# Mutational analysis of a nanobody against an Alicyclobacillus KOW domain protein

The target, a KOW domain protein from Alicyclobacillus, has the sequence: MKKSAMGAPRELPPIGSYVEVIQGRDAGLVAVVLAHEGDRFVRIADGDVRRVEKPKKKNVAHVRRIHRMAEGIAQKLMEGGRVTNAELRHAVRMLLEAQTANGQEREQGGTCDGKGRCD

The starting binder is a 118-residue nanobody: EVQLVESGGGLVQPGGSLTLSCAASGFTFSSNPMAWYRQAPGKKRELVAGVQSDGTTVYMDSVKGRFTISRDNAKNSVYLQMNSLRAEDTAVYYCAAIDSSNLLPRYWGQGTLVTVSS

Backbone model:
């Protein structure tokens, strides 16, 4: 008997949130969480490299949560609807465009543009 | 035993406001996403708003800006603040506890009727 399953559970990224893969062959891929499997895995898809018909199973230790929701995807899942690859590609494109359009690669690495110093 | 008990429904004039409450028991409330669904006569039940355990929310388009879902984990309760009500918001509103593995409803309350009528 027994056993003790007392490890601190890693909080899974919410279904509908974005993640970035940080390890393995797909490192750098941005995708949307479509499901949880158990207490340590997510199923993810971006509609392109990992399509909705075969979402990729990833250990949560191998993804980084992006604290943004693909709200249309989450809403559709809660309604019992089918998410399409085109919707996933659109969601990922909107996230990536928002990140570059905010000038983050430019002005001040976040805040300190005055003279490019920000130590 | 899981119980979800809705309250706060009633008759209200167009443009008015109501707050729905749902008191939960019999499960680990703070671990589950919660949602409100509604069903108008002759229509299928539809999602109104959801809130995940970390506070992340979603709303159907027709209620954005008018309705706000919130949760209070200390009181095992979820709320729906409904403002600027319209006749088409008339429905029975159901609280649901959501299965976090697939985002589908697992437990349902019995519903509270909201009627928006002049």
């Amino acid at each position: 008997m027994k056993k003790s399953a007392m490890g601190a559970p890693r909080e899974l990224p919410p279904i509908g949130s974005y993640v970035e893969v940080i390890q393995g062959r797909d490192a750098g891929l941005v995708a949307v969480v479509l499901a949880h499997e158990g207490d340590r895995f997510v199923r993810i898809a971006d509609g392109d490299v990992r399509r909705v018909e075969k979402p990729k199973k990833k250990n949560v230790a191998h993804v980084r949560r992006i604290h943004r929701m693909a709200e249309g995807i989450a809403q559709k899942l809660m309604e019992g609807g089918r998410v399409t690859n085109a919707e996933l590609r659109h969601a990922v494109r909107m996230l990536l465009e928002a990140q570059t359009a905010n000038g983050q690669e430019r002005e001040q690495g976040g805040t300190c543009d005055g003279k490019g110093r920000c130590d | 035993e899981v119980q979800l008990v809705e309250s706060g429904g009633g008759l209200v004039q167009p443009g008015g406001s109501l707050t729905l409450s749902c008191a939960a028991s019999g499960f680990t409330f703070s671990s589950n996403p919660m949602a409100w669904y509604r069903q108008a006569p002759g229509k299928k039940r539809e999602l109104v708003a959801g809130v995940q355990s970390d506070g992340t929310t979603v709303y159907m388009d027709s209620v954005k800006g008018r309705f706000t879902i919130s949760r209070d984990n200390a009181k095992n309760s979820v709320y729906l603040q409904m403002n600027s009500l319209r006749a088409e918001d008339t429905a029975v509103y159901y609280c649901a506890a959501i299965d976090s593995s697939n985002l589908l409803p697992r437990y349902w309350g019995q519903g509270t009727l909201v009627t928006v009528s002049s």

Residues are numbered sequentially along each chain, not by an antibody scheme. Every structure and binding outcome described here is computed rather than measured.

The site combines a helical stretch of the target, from E71 to E79, with loop residues including P14, I15 and M69 and the strand residue H36. In the starting nanobody, framework Y37 hydrogen-bonds to the backbone of target M78, while framework L47 lies against the helix. CDR2 meets target P14, I15, R65 and M69, and CDR3 reaches target I15, H36 and M78. Each mutant is made from, and compared with, the best design so far, called the template.

## Q52->I and V58->I

Together, Q52->I and V58->I in CDR2 are predicted to boost binding. Residue 52 gives up a hydrogen bond to the backbone of target I15, but keeps target P14 and adds M69. Where V58 only grazes the helix, the longer I58 rests against target M69, E71 and A74. Better nonpolar coverage around target M69 may outweigh the lost hydrogen bonding, which includes that between binder S101 and target H36. Neither mutation can be credited alone, and both enter the template.

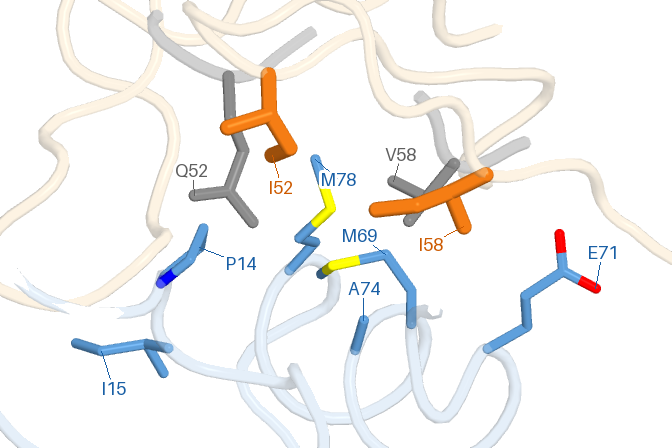
Q52->I and V58->I, with old side chains in gray, new ones in orange, and target P14, I15, M69, E71, A74 and M78 in blue. The close-ups each come from a single predicted structure, whose polar contacts are dashed; the text goes by what most predictions agree on, which may be fewer bonds.

## P105->K

With P105->K in CDR3, predicted affinity is lower. Proline brushes target M78, whereas lysine finds no lasting partner. The nanobody shifts, and its L47 loses a backbone hydrogen bond to target E79. Proline may matter more for shaping the loop than for touching the target, and it is retained.

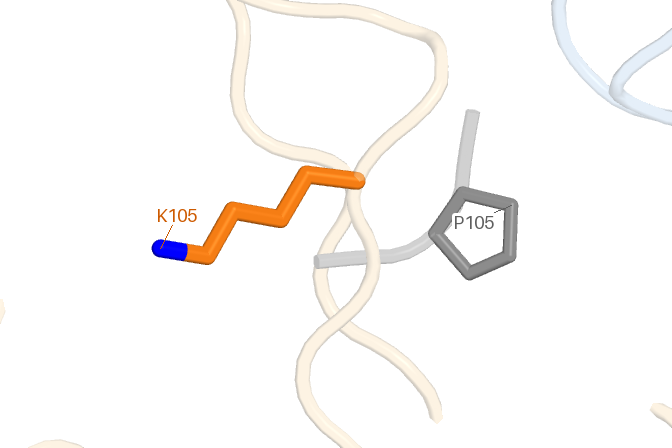
P105->K, with the old binder superimposed on the new pose.

## L103->V

The CDR3 mutation L103->V is predicted to diminish binding sharply. Leucine nestles among target I15, A74, L77 and M78; with valine, the nanobody cannot be placed reliably. The shorter side chain probably fails to span this hydrophobic patch, so the template keeps leucine.

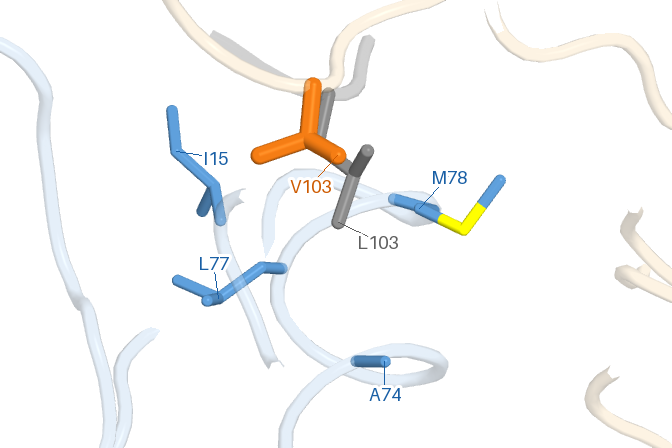
L103->V beside target I15, A74, L77 and M78.

## T56->S and L104->D

Predicted affinity is lower when T56->S in CDR2 accompanies L104->D in CDR3, and neither is kept. Serine preserves the contact with target M69, although binder I58 loses its own. Aspartate forfeits leucine's light touch on target L77, M78 and G80. Either the missing methyl group or a charge beside a nonpolar surface could be responsible.

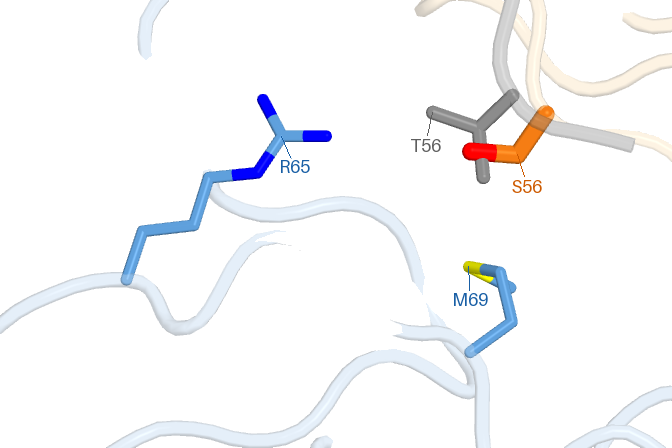
T56->S near target R65 and M69.

## L103->I and L104->D

Combining L103->I with L104->D gives far lower predicted affinity, and the template stands. Both CDR3 leucines originally border target L77 and M78, with L103 much more closely engaged. The mutant has no dependable binding geometry. Altered branching at 103 may compound an unfavorable charge at 104, but their effects are not separated.

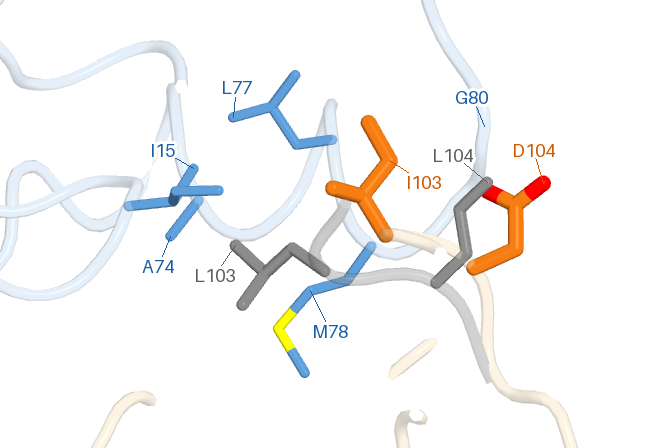
L103->I and L104->D, overlaid on the earlier pose, with target I15, A74, L77, M78 and G80.

## D54->W

With D54->W in CDR2, predicted affinity is higher. Aspartate's salt bridge to target R65 gives way to an indole ring lying against target P14, S17, H67, R68 and M69. The pose adjusts: binder I52 leaves target P14 and gains M78, binder S53 takes up target P14, and binder T56 reaches target E71. A broad aromatic face apparently suits this mostly loop-built surface better than a small charged group. W54 joins the template.

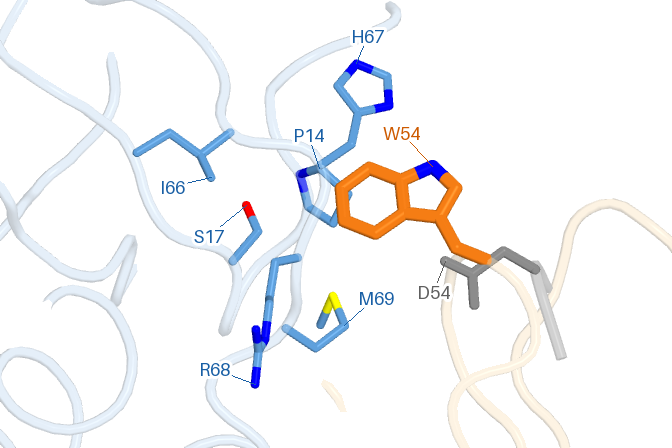
D54->W, with the old binder superimposed on the new pose, among target P14, S17 and I66 to M69.

## N32->W and S100->V

Introducing N32->W in CDR1 and S100->V in CDR3 leaves predicted affinity about the same. Neither residue at 32 engages the target steadily, and valine merely skims target I15, much as serine does. The added hydrophobic surface seems to go unused, and the pair is not adopted.

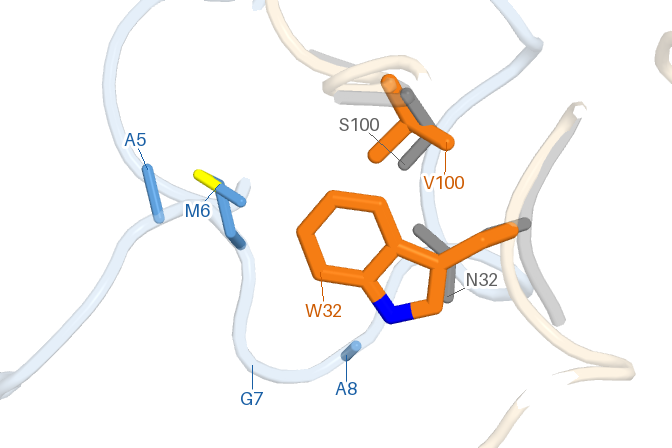
N32->W and S100->V with target A5, M6, G7 and A8.

## I52->V and I58->Y

The CDR2 pair I52->V and I58->Y is predicted to diminish binding greatly and is discarded. In the template, I52 contacts target M69 and M78, and I58 contacts target E71, Q75 and M78. The mutant's placement is uncertain. Valine may leave a gap, tyrosine may crowd the helix, or both.

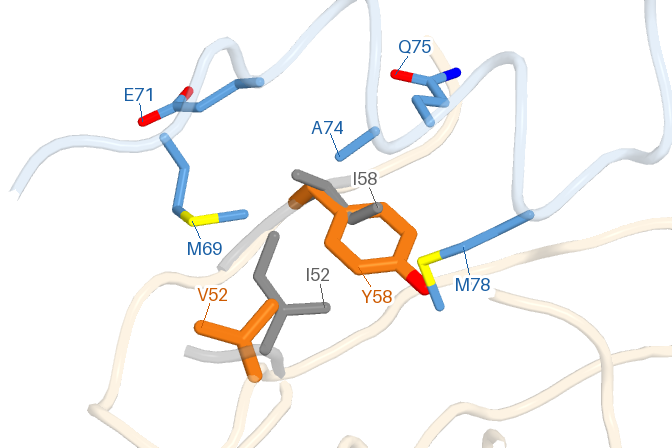
I52->V and I58->Y, overlaid on the earlier pose, with target M69, E71, A74, Q75 and M78.

## I98->F

Predicted affinity is essentially unchanged by I98->F in CDR3. Either side chain leans on target M78, suggesting room for aliphatic or aromatic groups. Binder S101 gains a backbone hydrogen bond with target H36, and binder L103 gains target M78, without evident benefit. I98 stays.

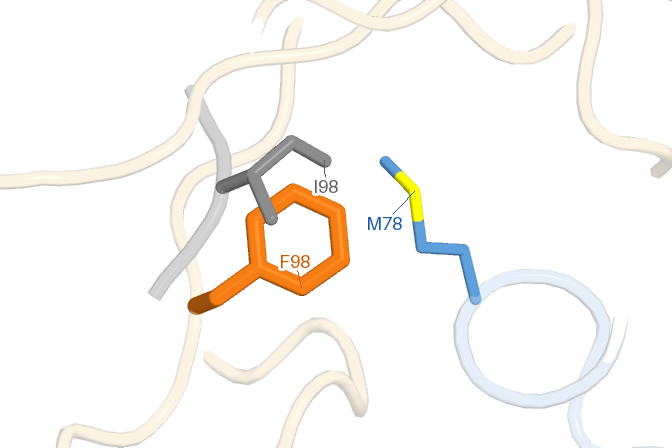
I98->F next to target M78.

## T56->I

The T56->I mutant roughly matches the template in predicted affinity and is not carried forward. Isoleucine meets target M69 and E71 as threonine does, so the hydroxyl at this CDR2 position appears dispensable. New CDR3 contacts with target H36 and M78 bring no clear advantage.

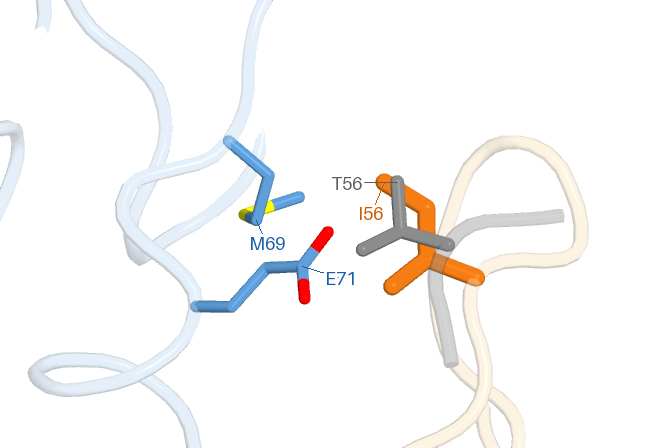
T56->I beside target M69 and E71.

## S101->W and L103->I

Predicted affinity is much lower with S101->W and L103->I in CDR3, so both are dropped. Template S101 only grazes target I15, whereas L103 fits against target I15, A74 and L77. No convincing complex emerges for the mutant. The other losses on replacing L103 point to a need for leucine's shape, though tryptophan's bulk may also contribute.

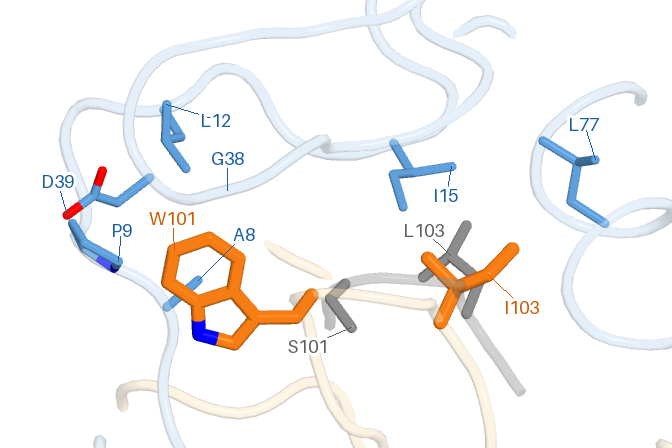
S101->W and L103->I with target residues including L12, I15, D39 and L77.

## W54->V

On its own, W54->V is predicted to diminish binding severely. Valine sustains none of tryptophan's contacts with target P14, S17 and H67 to M69, and neighboring binder S53 loses target P14. Hydrophobicity without a ring's reach seems insufficient here, and W54 remains.

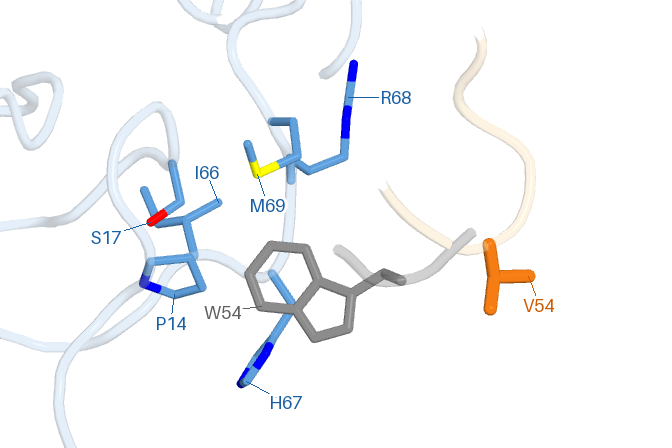
W54->V among target P14, S17 and I66 to M69.

## S101->Q

S101->Q makes little difference to predicted affinity and is not retained. Serine lightly touches target I15, while the longer glutamine lies against target H36 and hydrogen-bonds to it. That bond may only repay the cost of displacing water and ordering a flexible side chain.

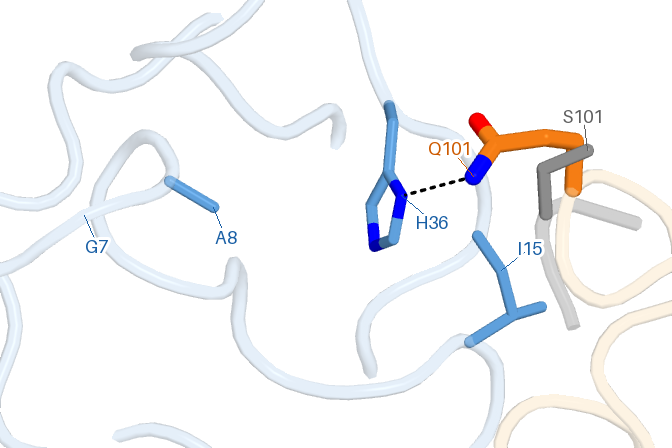
S101->Q near target G7, A8, I15 and H36.

## W54->Y and S101->L

With W54->Y and S101->L, predicted affinity holds about level, and the template is unchanged. Tyrosine loses target S17 but still covers target P14, H67, R68 and M69, consistent with one aromatic ring standing in for another. L101 makes only glancing contact with target I15 and H36.

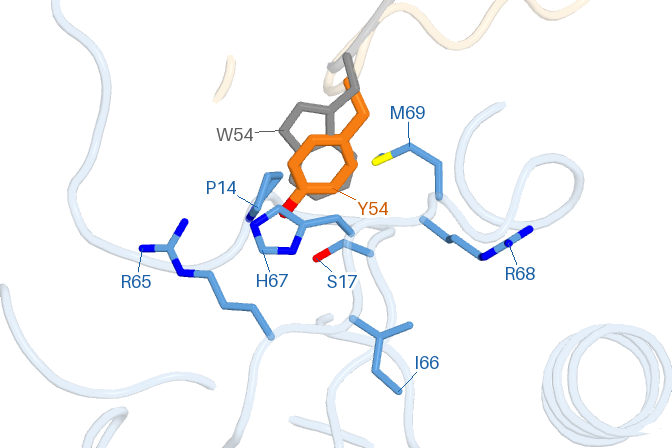
W54->Y with target P14, S17 and R65 to M69.

## T56->V

T56->V is predicted neither to boost nor to diminish binding appreciably. Valine resembles threonine in shape and keeps its contacts with target M69 and E71, again suggesting that the hydroxyl adds little. The template keeps T56.

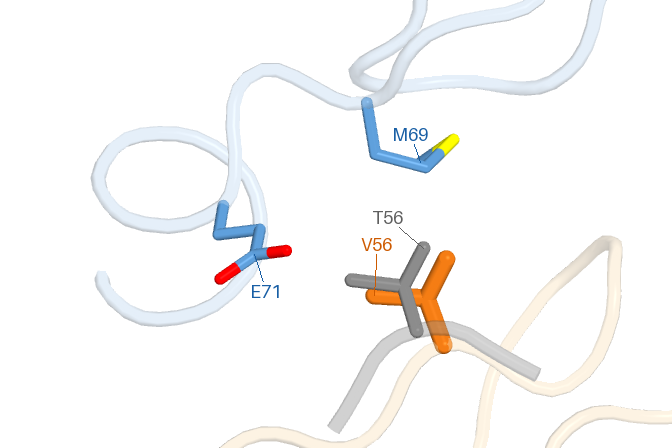
T56->V alongside target M69 and E71.

## P105->G

For P105->G, predicted affinity is far lower, and proline stays. The faint contact with target M78 disappears, the pose moves, and binder L103 loses target A74. Binder S100 gains hydrogen bonds to target H36, so contacts alone explain the loss poorly. As with lysine, removing proline's backbone restraint may loosen CDR3.

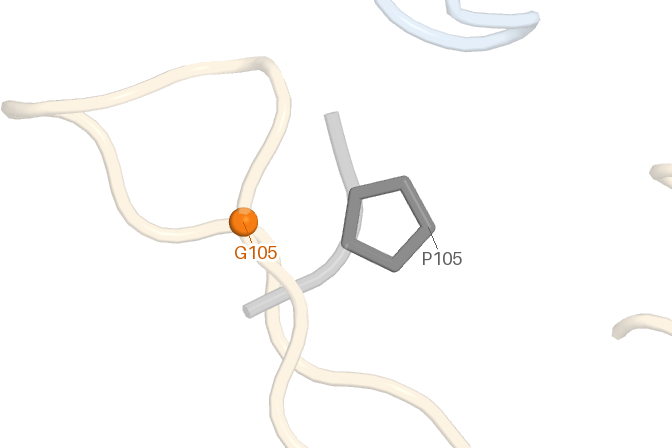
P105->G, with the old binder superimposed on the new pose.

## W54->D and S101->T

Pairing W54->D with S101->T is predicted to diminish binding strongly, and neither is adopted. Aspartate recovers the salt bridge to target R65 but surrenders the aromatic contacts, and in the shifted pose binder I52 leaves target M69 and M78. T101 skims target I15 just as serine does, making position 54 the likelier cause.

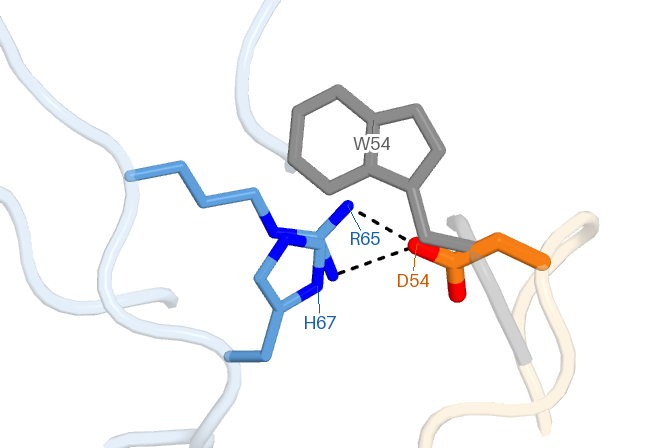
W54->D, with the old binder superimposed on the new pose, near target R65 and H67.

## The design carrying Q52->I, D54->W and V58->I

The best design overall has the sequence: EVQLVESGGGLVQPGGSLTLSCAASGFTFSSNPMAWYRQAPGKKRELVAGVISWGTTIYMDSVKGRFTISRDNAKNSVYLQMNSLRAEDTAVYYCAAIDSSNLLPRYWGQGTLVTVSS

Its mutations all lie in CDR2. Its predicted affinity is far higher than that of the starting nanobody, and its interface is modelled with confidence.

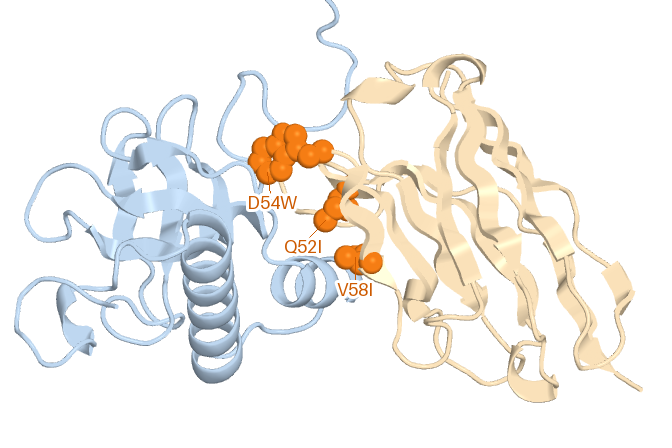
The final complex, with the target in pale blue, the binder in pale orange, and the side chains from Q52->I, D54->W and V58->I as orange spheres.

The predictions favor a binder that fits nonpolar side chains closely around target M69, M78 and their neighbors. They favor an aromatic ring at binder position 54, tryptophan or apparently tyrosine, against target P14 and H67 to M69, together with isoleucines at binder 52 and 58. In CDR3 they favor leucine at 103, bridging target I15 and the helix, and proline at 105, probably for loop shape. Framework Y37 and L47 also meet the helix, but their requirements are untested.

Binder position 56 tolerates threonine, valine or isoleucine, and 98 accepts isoleucine or phenylalanine, while extra bulk or hydrogen bonding at 32, 100 and 101 brings no predicted gain. The changes to avoid are a small side chain at 54, even one that forms a salt bridge, a β-branched residue at 103, loss of proline at 105, and the combinations of V52 with Y58 and of S56 with D104.